# A nanobody against Chromobacterium shikimate kinase, mutation by mutation

The starting design was a nanobody (VHH) modelled against shikimate kinase from Chromobacterium. Every structure and outcome here was computed, so statements about binding describe predicted interface quality, untested by experiment.

Target sequence: MIESVLLLVSGLPGSGKSTLARGMAEALAWPCLDKDDFLEALFDARGIGDAAWRRALSREADSRFLAALQAAPRAVACSWWRHPRGEGGSGTPIGGLARPGRLVLELHCRCPAELAAARFARRVRHPGHLDAQRDPGALSLQLRRAERLGPLGLGQCLILDASVQTDLSGALAWTRDALAAGALADPPRHP

Starting design: EVQLLESGGGEVQPGGSLRLSCAASGFTFSSNEMSWYRQAPGKQREWVSTIWPDGFTVYAESVKGRFTISRDNAKNTLYLQMSSLRAEDTAVYYCATAVPDRGSSGGLGTTYWGQGTLVTVKP

Co-folded model of the target and the binder:
């Protein structure tokens, strides 16, 4: 029995995933849970600092973000997720996302690493992220490695070519079809 | 109404050059990033290059060093100077822009495409 639904939005930094997540959440009338919102709230509440401070707040933001996902019967969730085949501990943990009674769907924003890196470097966001300290060349290399890993694969996935443009209408149609196939076509029932 | 009209395609020998133009109207050209894409027969459309309003540029690895994207905000025109052309550059070339919807941020909006202009690099 499907008790909850999680629509994951994945992709490189700068791929447009946060914008897609907000558009999808608005169209579905679901909460939009974005890791960066949780992290920026911590920057506002506790101040900004050096890289170690950012890292500490990011770990706490992950905890708060994941707890909010656990509590929501339906959500669109956006983050730079820790890939199952990836190296190291960078990114939001994915353990516990796929579990009994939860339908997990993925929208993956595919974007060439060079374009994603350029878009990421040019956006203005909360200074607590320390974007000005990033080496652009190192970022591009990191994103090329991440690009080759592709979608998380935690559930049924639609790949969107975000280099072209985010196709909200197509993503909505796909999502609604997947929900119908996953047995949420009728109002929710409690077992 | 957003309109994008490409021109400048044609046949060229390997190693040759062409300059593509894209006349834009129906949106604030000077405020939008503009892109070139291409689609070879039987292949998926692929990103070529993007230029921001302030002139910052980025290129696909396959064209870096050979193609130059530029814009003239006063003429609402996007350009692609192609040089050292190769057979694999044969494609229909499209200009494109995403025009943000009201209240949208981070680039979500409607993508508009031109009709394309054919570039053929003879074998």

Residues are numbered sequentially along each chain, without an antibody numbering scheme.

The binder's CDR2 loop lay along a target helix. Its W52 rested against target A118, R119 and R122, its F56 against R122, and its V58 against E114 and A118. Binder E33, in CDR1, formed a salt bridge with target R119, as did binder D54 with R122.

In the binder's framework, W47 covered target P112 and L115, Y37 and W113 met the target loop at S163 and V164, and E61 sat near the like-charged target E114. CDR3 reached target T19, Q165 and T166.

Each round mutated the binder's best version so far, called the reference, and was compared with it.

## Round 1: V58Y, S105L, G106Q and G109Y

With V58Y, S105L, G106Q and G109Y, the design ranked far lower, and the start remained the reference. Binder V58 had fitted against target E114 and A118, while the backbone of G106 had hydrogen-bonded to target T19. The variant could not be placed reliably. Every mutation added bulk, so crowding is plausible, but none can be singled out.

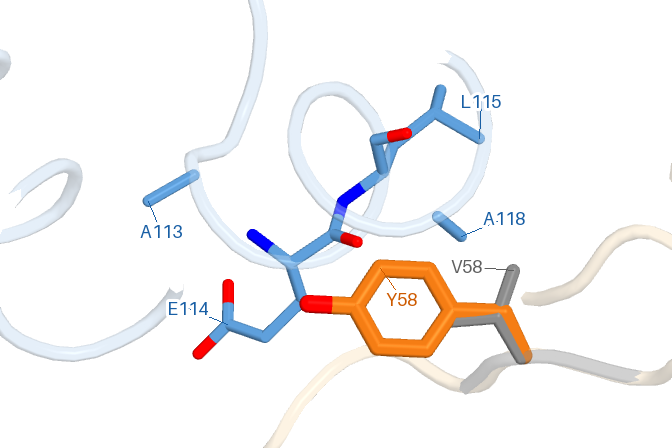
V58Y laid onto the earlier pose near target E114, L115 and A118, with the old side chain gray, the new one orange and target residues blue. Throughout, dashed lines are the polar contacts of just the one model drawn; the text follows the consensus of the predictions, so the two can differ.

## Round 2: G107L and T111N

The pair G107L and T111N ranked higher and became the reference. Binder position 107 traded a backbone hydrogen bond to target Q165 for leucine contacts with target L20 and L168. Binder T111 had also hydrogen-bonded to Q165, whereas N111 found no lasting partner. The hydrophobic contacts may have outweighed these losses, although the mutations were not separated.

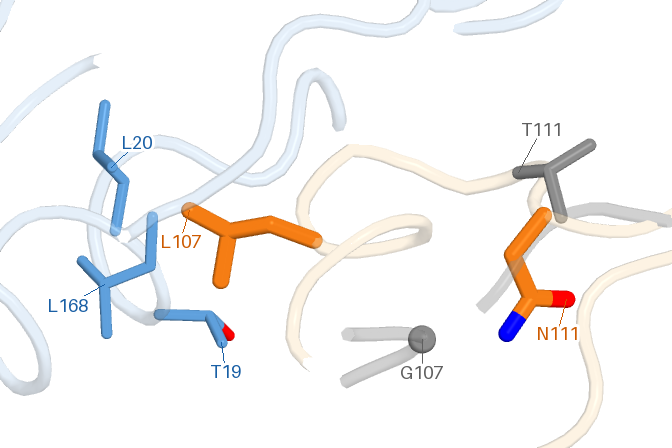
G107L and T111N, with the old binder laid onto the new pose near target T19, L20 and L168.

## Round 3: D54E

D54E ranked worse and was dropped. Glutamate kept the salt bridge that aspartate had made with target R122, so the contacts do not explain the result. A longer, more flexible side chain may cost more to hold in place.

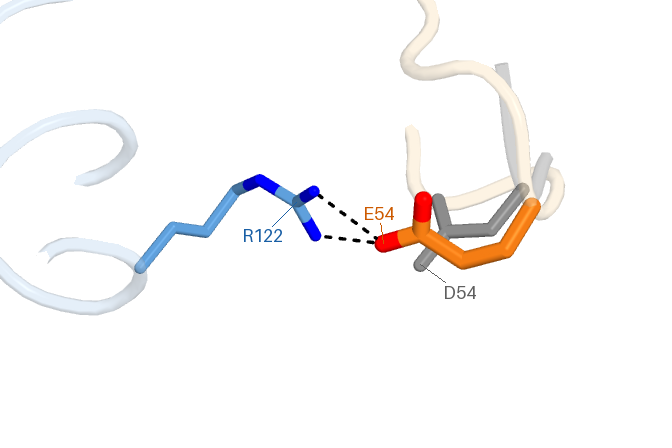
D54E beside target R122.

## Round 4: W52Y

The W52Y variant was predicted to bind far more weakly. Tryptophan had spanned target A118, R119 and R122, but tyrosine reached only R122. The pose shifted, separating binder E33 from target R119, T50 from target L115, and F56 from target R122. The broader tryptophan ring, which was retained, probably helped seat its neighbours along the helix.

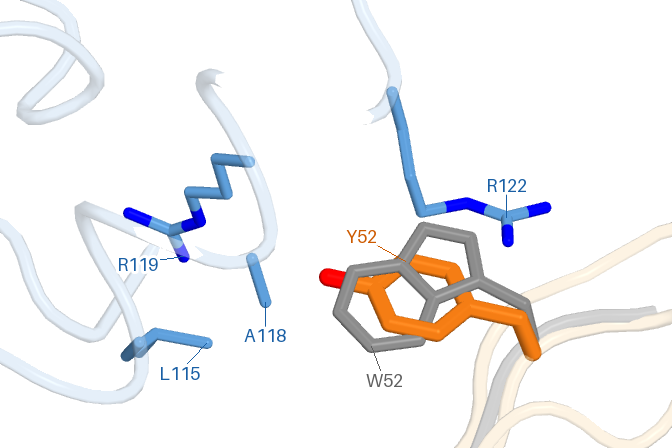
W52Y with target L115, A118, R119 and R122.

## Round 5: F56I

F56I ranked far below the reference and was discarded. Phenylalanine had lain against target R122, which isoleucine only grazed. A flat aromatic ring can stack on arginine's charged group, and a branched aliphatic side chain probably made a poor substitute.

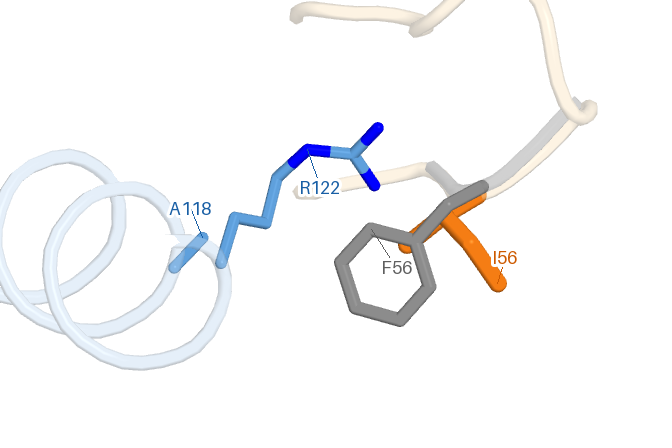
F56I near target A118 and R122.

## Round 6: G109A

G109A ranked better and was carried forward. Glycine had only brushed target R119, whereas alanine settled against target Q165 in a shifted pose. The methyl group may have helped through that contact or by restricting CDR3's flexibility. In this new reference, binder N111 engaged target V164 and Q165, while binder L107 kept only glancing contacts.

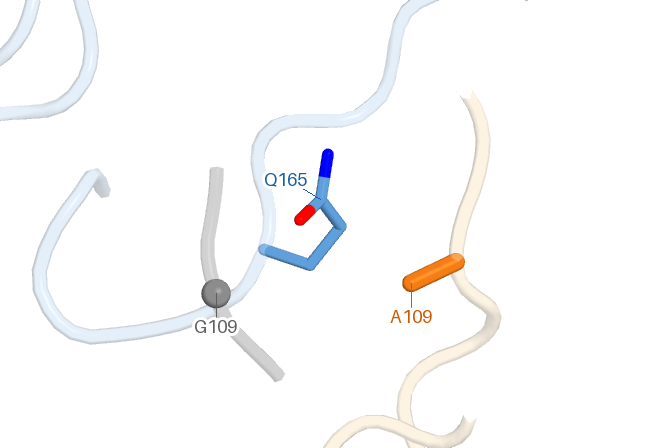
G109A near target Q165, with the old binder laid onto the new pose.

## Round 7: T50S, D54F, F56P and L107A

Combining T50S, D54F, F56P and L107A made the design far less likely to bind, by the model, and the set was dropped. No dependable pose emerged. Binder T50 and L107 had been marginal contacts, but D54 and F56 had both held target R122. Removing that arginine's charge partner and aromatic neighbour is a likely cause, though not an isolated one.

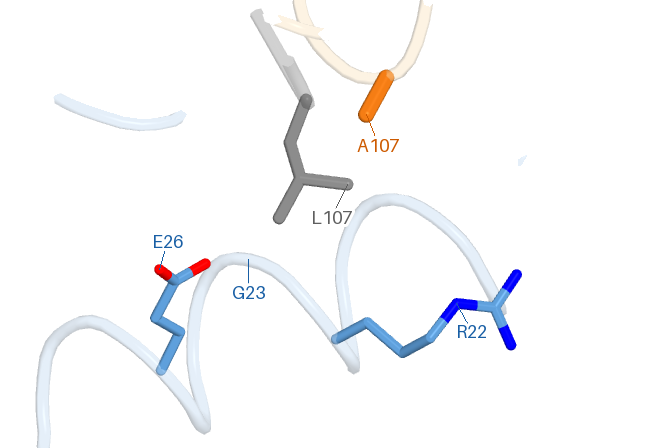
L107A laid onto the earlier pose near target R22, G23 and E26.

## Round 8: E33Q and N111T

E33Q with N111T ranked far worse, leaving the reference unchanged. Binder E33 had paired with target R119, and N111 had contacted target V164 and hydrogen-bonded to the backbone of Q165. The variant's placement was uncertain. Neutral glutamine cannot form a salt bridge, but the threonine may also have contributed.

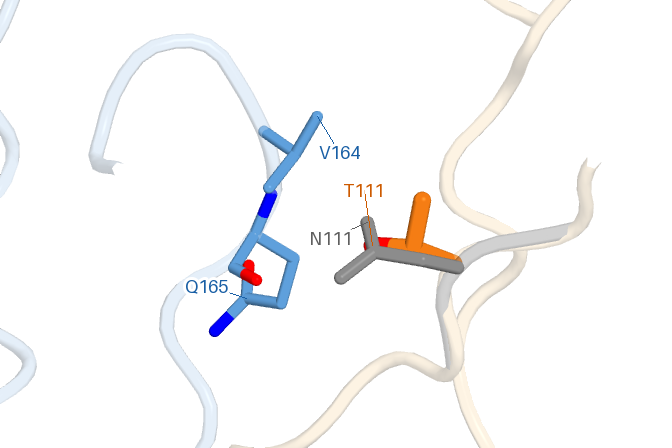
N111T laid onto the earlier pose beside target V164 and Q165.

## Round 9: E33Q and A109T

Paired with A109T, E33Q again ranked far lower and was not kept. The model found no convincing pose. Threonine might have crowded target Q165, where alanine had fitted, but the mutation shared with the previous round casts suspicion on the lost charge opposite target R119.

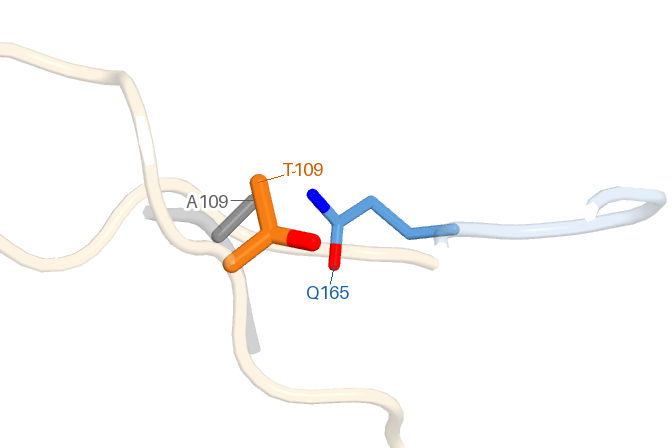
A109T beside target Q165.

## Round 10: E33R

E33R alone was predicted to bind far more weakly, so glutamate stayed. The salt bridge partner of target R119 became another positive residue, and the binder could not be positioned with confidence. Together with the glutamine variants, this suggests a need for negative charge here.

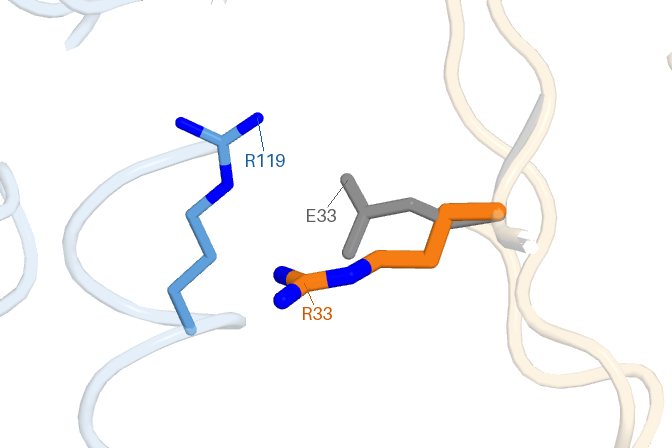
E33R laid onto the earlier pose opposite target R119.

## Round 11: W52L, F56V, A109G and N111T

The set W52L, F56V, A109G and N111T ranked far worse and was rejected. Binder L52 retained target A118 and R122 but lost R119, and V56 no longer held R122. Binder W47 also lost target E114, and V58 lost target A118. In CDR3, G109 and T111 both hydrogen-bonded to target Q165, so thinner coverage of the helix seems the likelier cause.

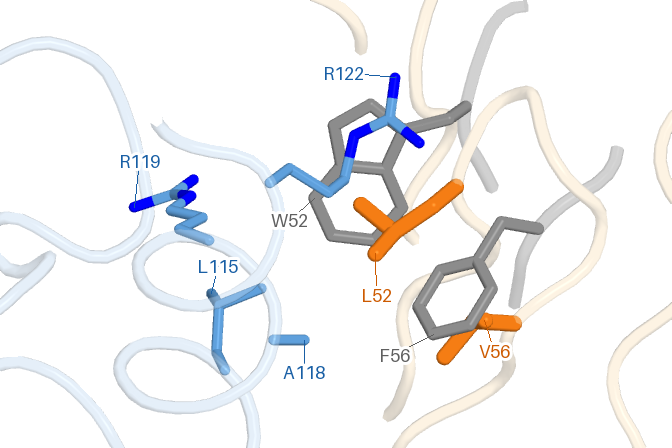
W52L and F56V with target L115, A118, R119 and R122.

## Round 12: D101Y

D101Y ranked lower, and the reference stood. Neither aspartate nor tyrosine made lasting contact with the target. The pose shifted and binder S105 gained contact with target E26, but these changes do not explain the decline.

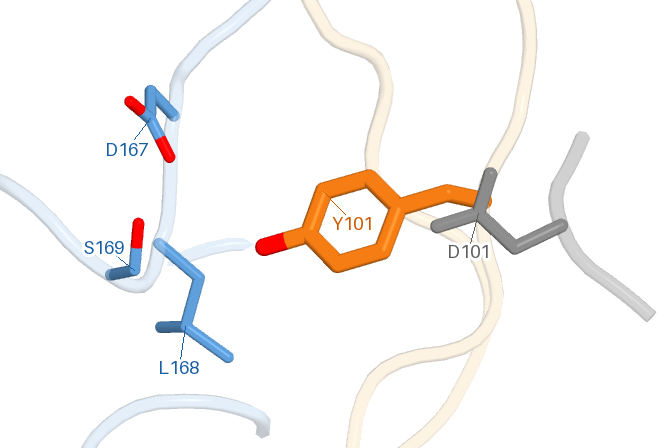
D101Y with target D167, L168 and S169.

## Round 13: N111S

By the model, N111S left the design far less likely to bind, so asparagine was kept. Serine only skimmed target V164, Q165 and T166, losing the hydrogen bond to the Q165 backbone. It was probably too short to reach as asparagine had. A new contact between binder L107 and target R22 did not compensate.

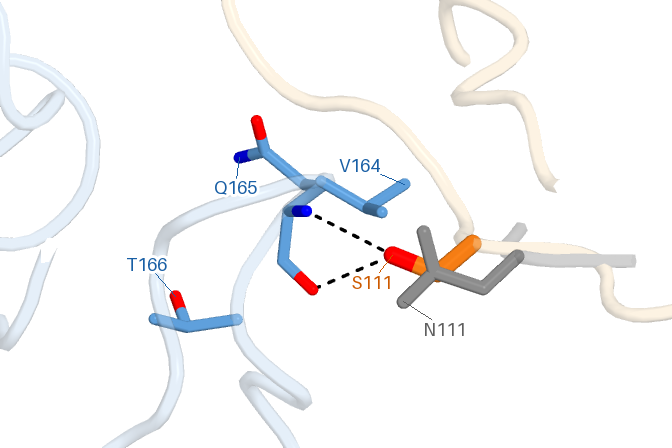
N111S beside target V164, Q165 and T166.

## Round 14: N32A, W52L, L107G and A109G

Together, N32A, W52L, L107G and A109G ranked far lower and were set aside. Binder L52 again missed target R119, and G109 gave up alanine's contact with target Q165. Binder positions 32 and 107 had little or no contact before or after. The pose shifted, bringing binder F56 against target A118. Both the loss of tryptophan and a more flexible CDR3 could have mattered.

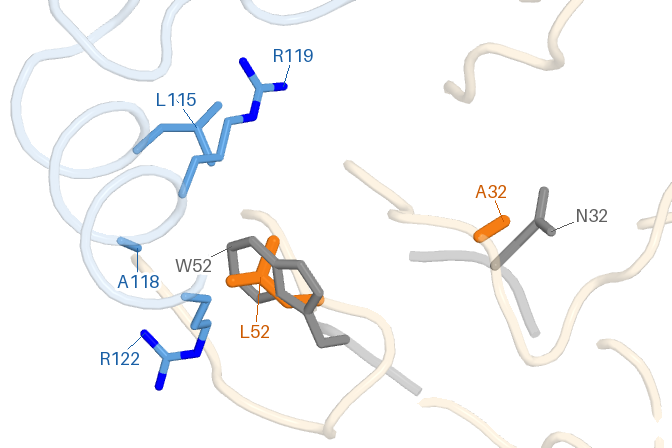
W52L and N32A with target L115, A118, R119 and R122.

## Round 15: N32V, Y59S, S105R and G106S

The variant with N32V, Y59S, S105R and G106S was predicted to bind more tightly and became the reference. Binder position 59 only grazed target E114 with either side chain, and the other positions made no consistent contact before or after. The contacts do not explain the gain, and no single mutation can be credited.

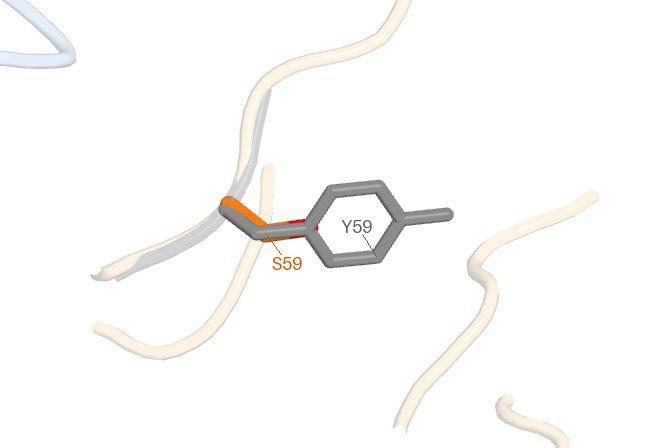
Y59S, with no target residue close enough to be drawn.

## Round 16: W52E

W52E ranked far worse than the new reference and was dropped. No trustworthy pose was found. An acid might seem suited to target R119 and R122, but binder E33 and D54 already paired with them. Glutamate probably could not replace tryptophan's broad surface against those arginines and target A118.

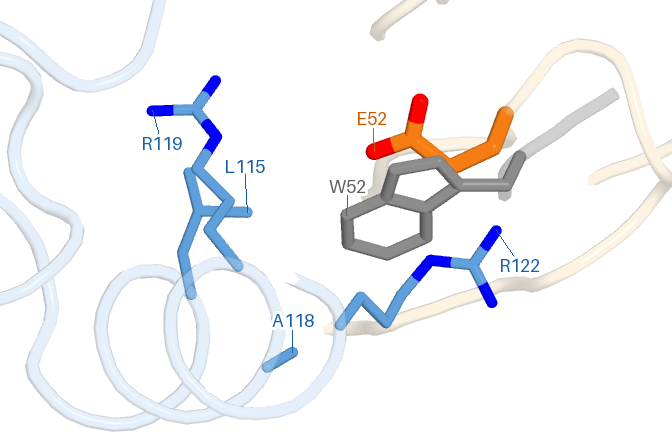
W52E with target L115, A118, R119 and R122.

## Round 17: F56Y and A109Y

Introducing F56Y and A109Y gave a far lower ranking, and neither was kept. Binder Y56 still met target R122 and Y109 still met target Q165, but the pose shifted. The contacts alone do not explain the loss. The added hydroxyl at 56 or the much larger side chain at 109 may have disturbed the fit.

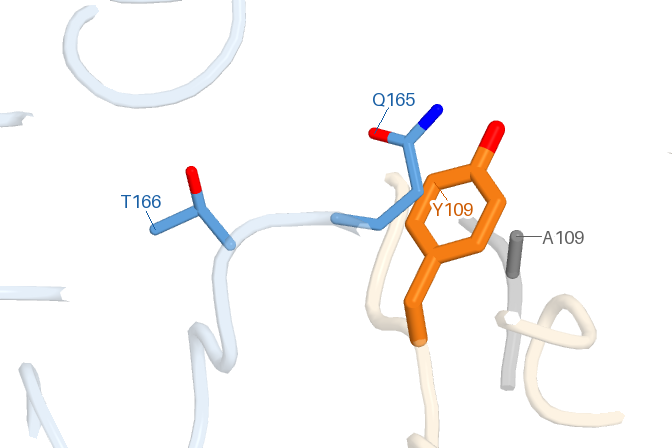
A109Y beside target Q165 and T166.

## Round 18: W52D

W52D was predicted to bind far more weakly, and tryptophan remained. Without the ring that had covered target A118, R119 and R122, the model could not settle on a pose. As with tyrosine, leucine and glutamate, the result suggests that this position needed a large, flat surface.

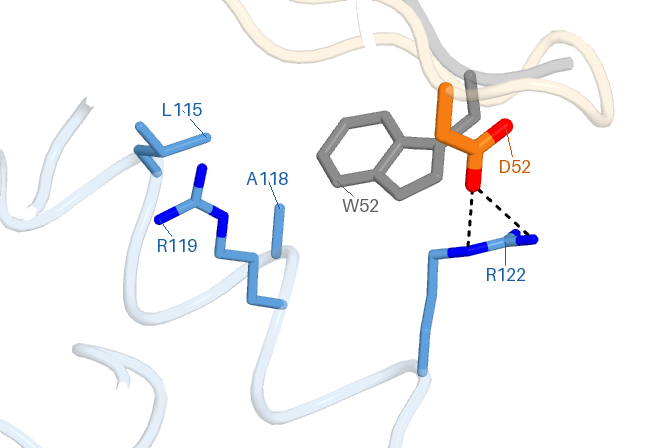
W52D with target L115, A118, R119 and R122.

## The final design

The best design came from round 15 and ranked far higher than the start. It carried N32V, Y59S, S105R, G106S, G107L, G109A and T111N, and its interface was predicted with confidence.

Final design: EVQLLESGGGEVQPGGSLRLSCAASGFTFSSVEMSWYRQAPGKQREWVSTIWPDGFTVSAESVKGRFTISRDNAKNTLYLQMSSLRAEDTAVYYCATAVPDRGSRSLLATNYWGQGTLVTVKP

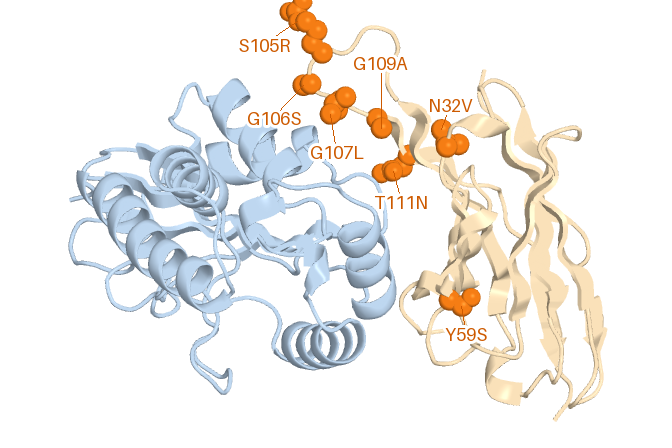
The whole final complex, with the target pale blue, the binder pale orange and side chains that differ from the start as orange spheres.

## What this target wants from a binder

Along the target helix bearing A118, R119 and R122, the predictions favor aromatic surfaces flanked by acids. On the binder, that means tryptophan at 52, phenylalanine at 56, glutamate at 33 facing R119 and the shorter aspartate at 54 facing R122. At the target's V164 and Q165 loop, they favor a small alanine at binder position 109 and an asparagine at 111 that reaches the target backbone.

Binder Y37 and W113 also supported that loop, W47, T50 and V58 gathered around target L115, and E61 formed a salt bridge with target R144 while remaining near E114. None of these was varied alone, so their preferences remain open.

The predictions argue against removing or reversing the charge at binder position 33, lengthening 54, replacing the rings at 52 and 56 with smaller side chains, or shortening 111 to serine. Residues larger than alanine at 109 also fared poorly, though they were tried only alongside other mutations.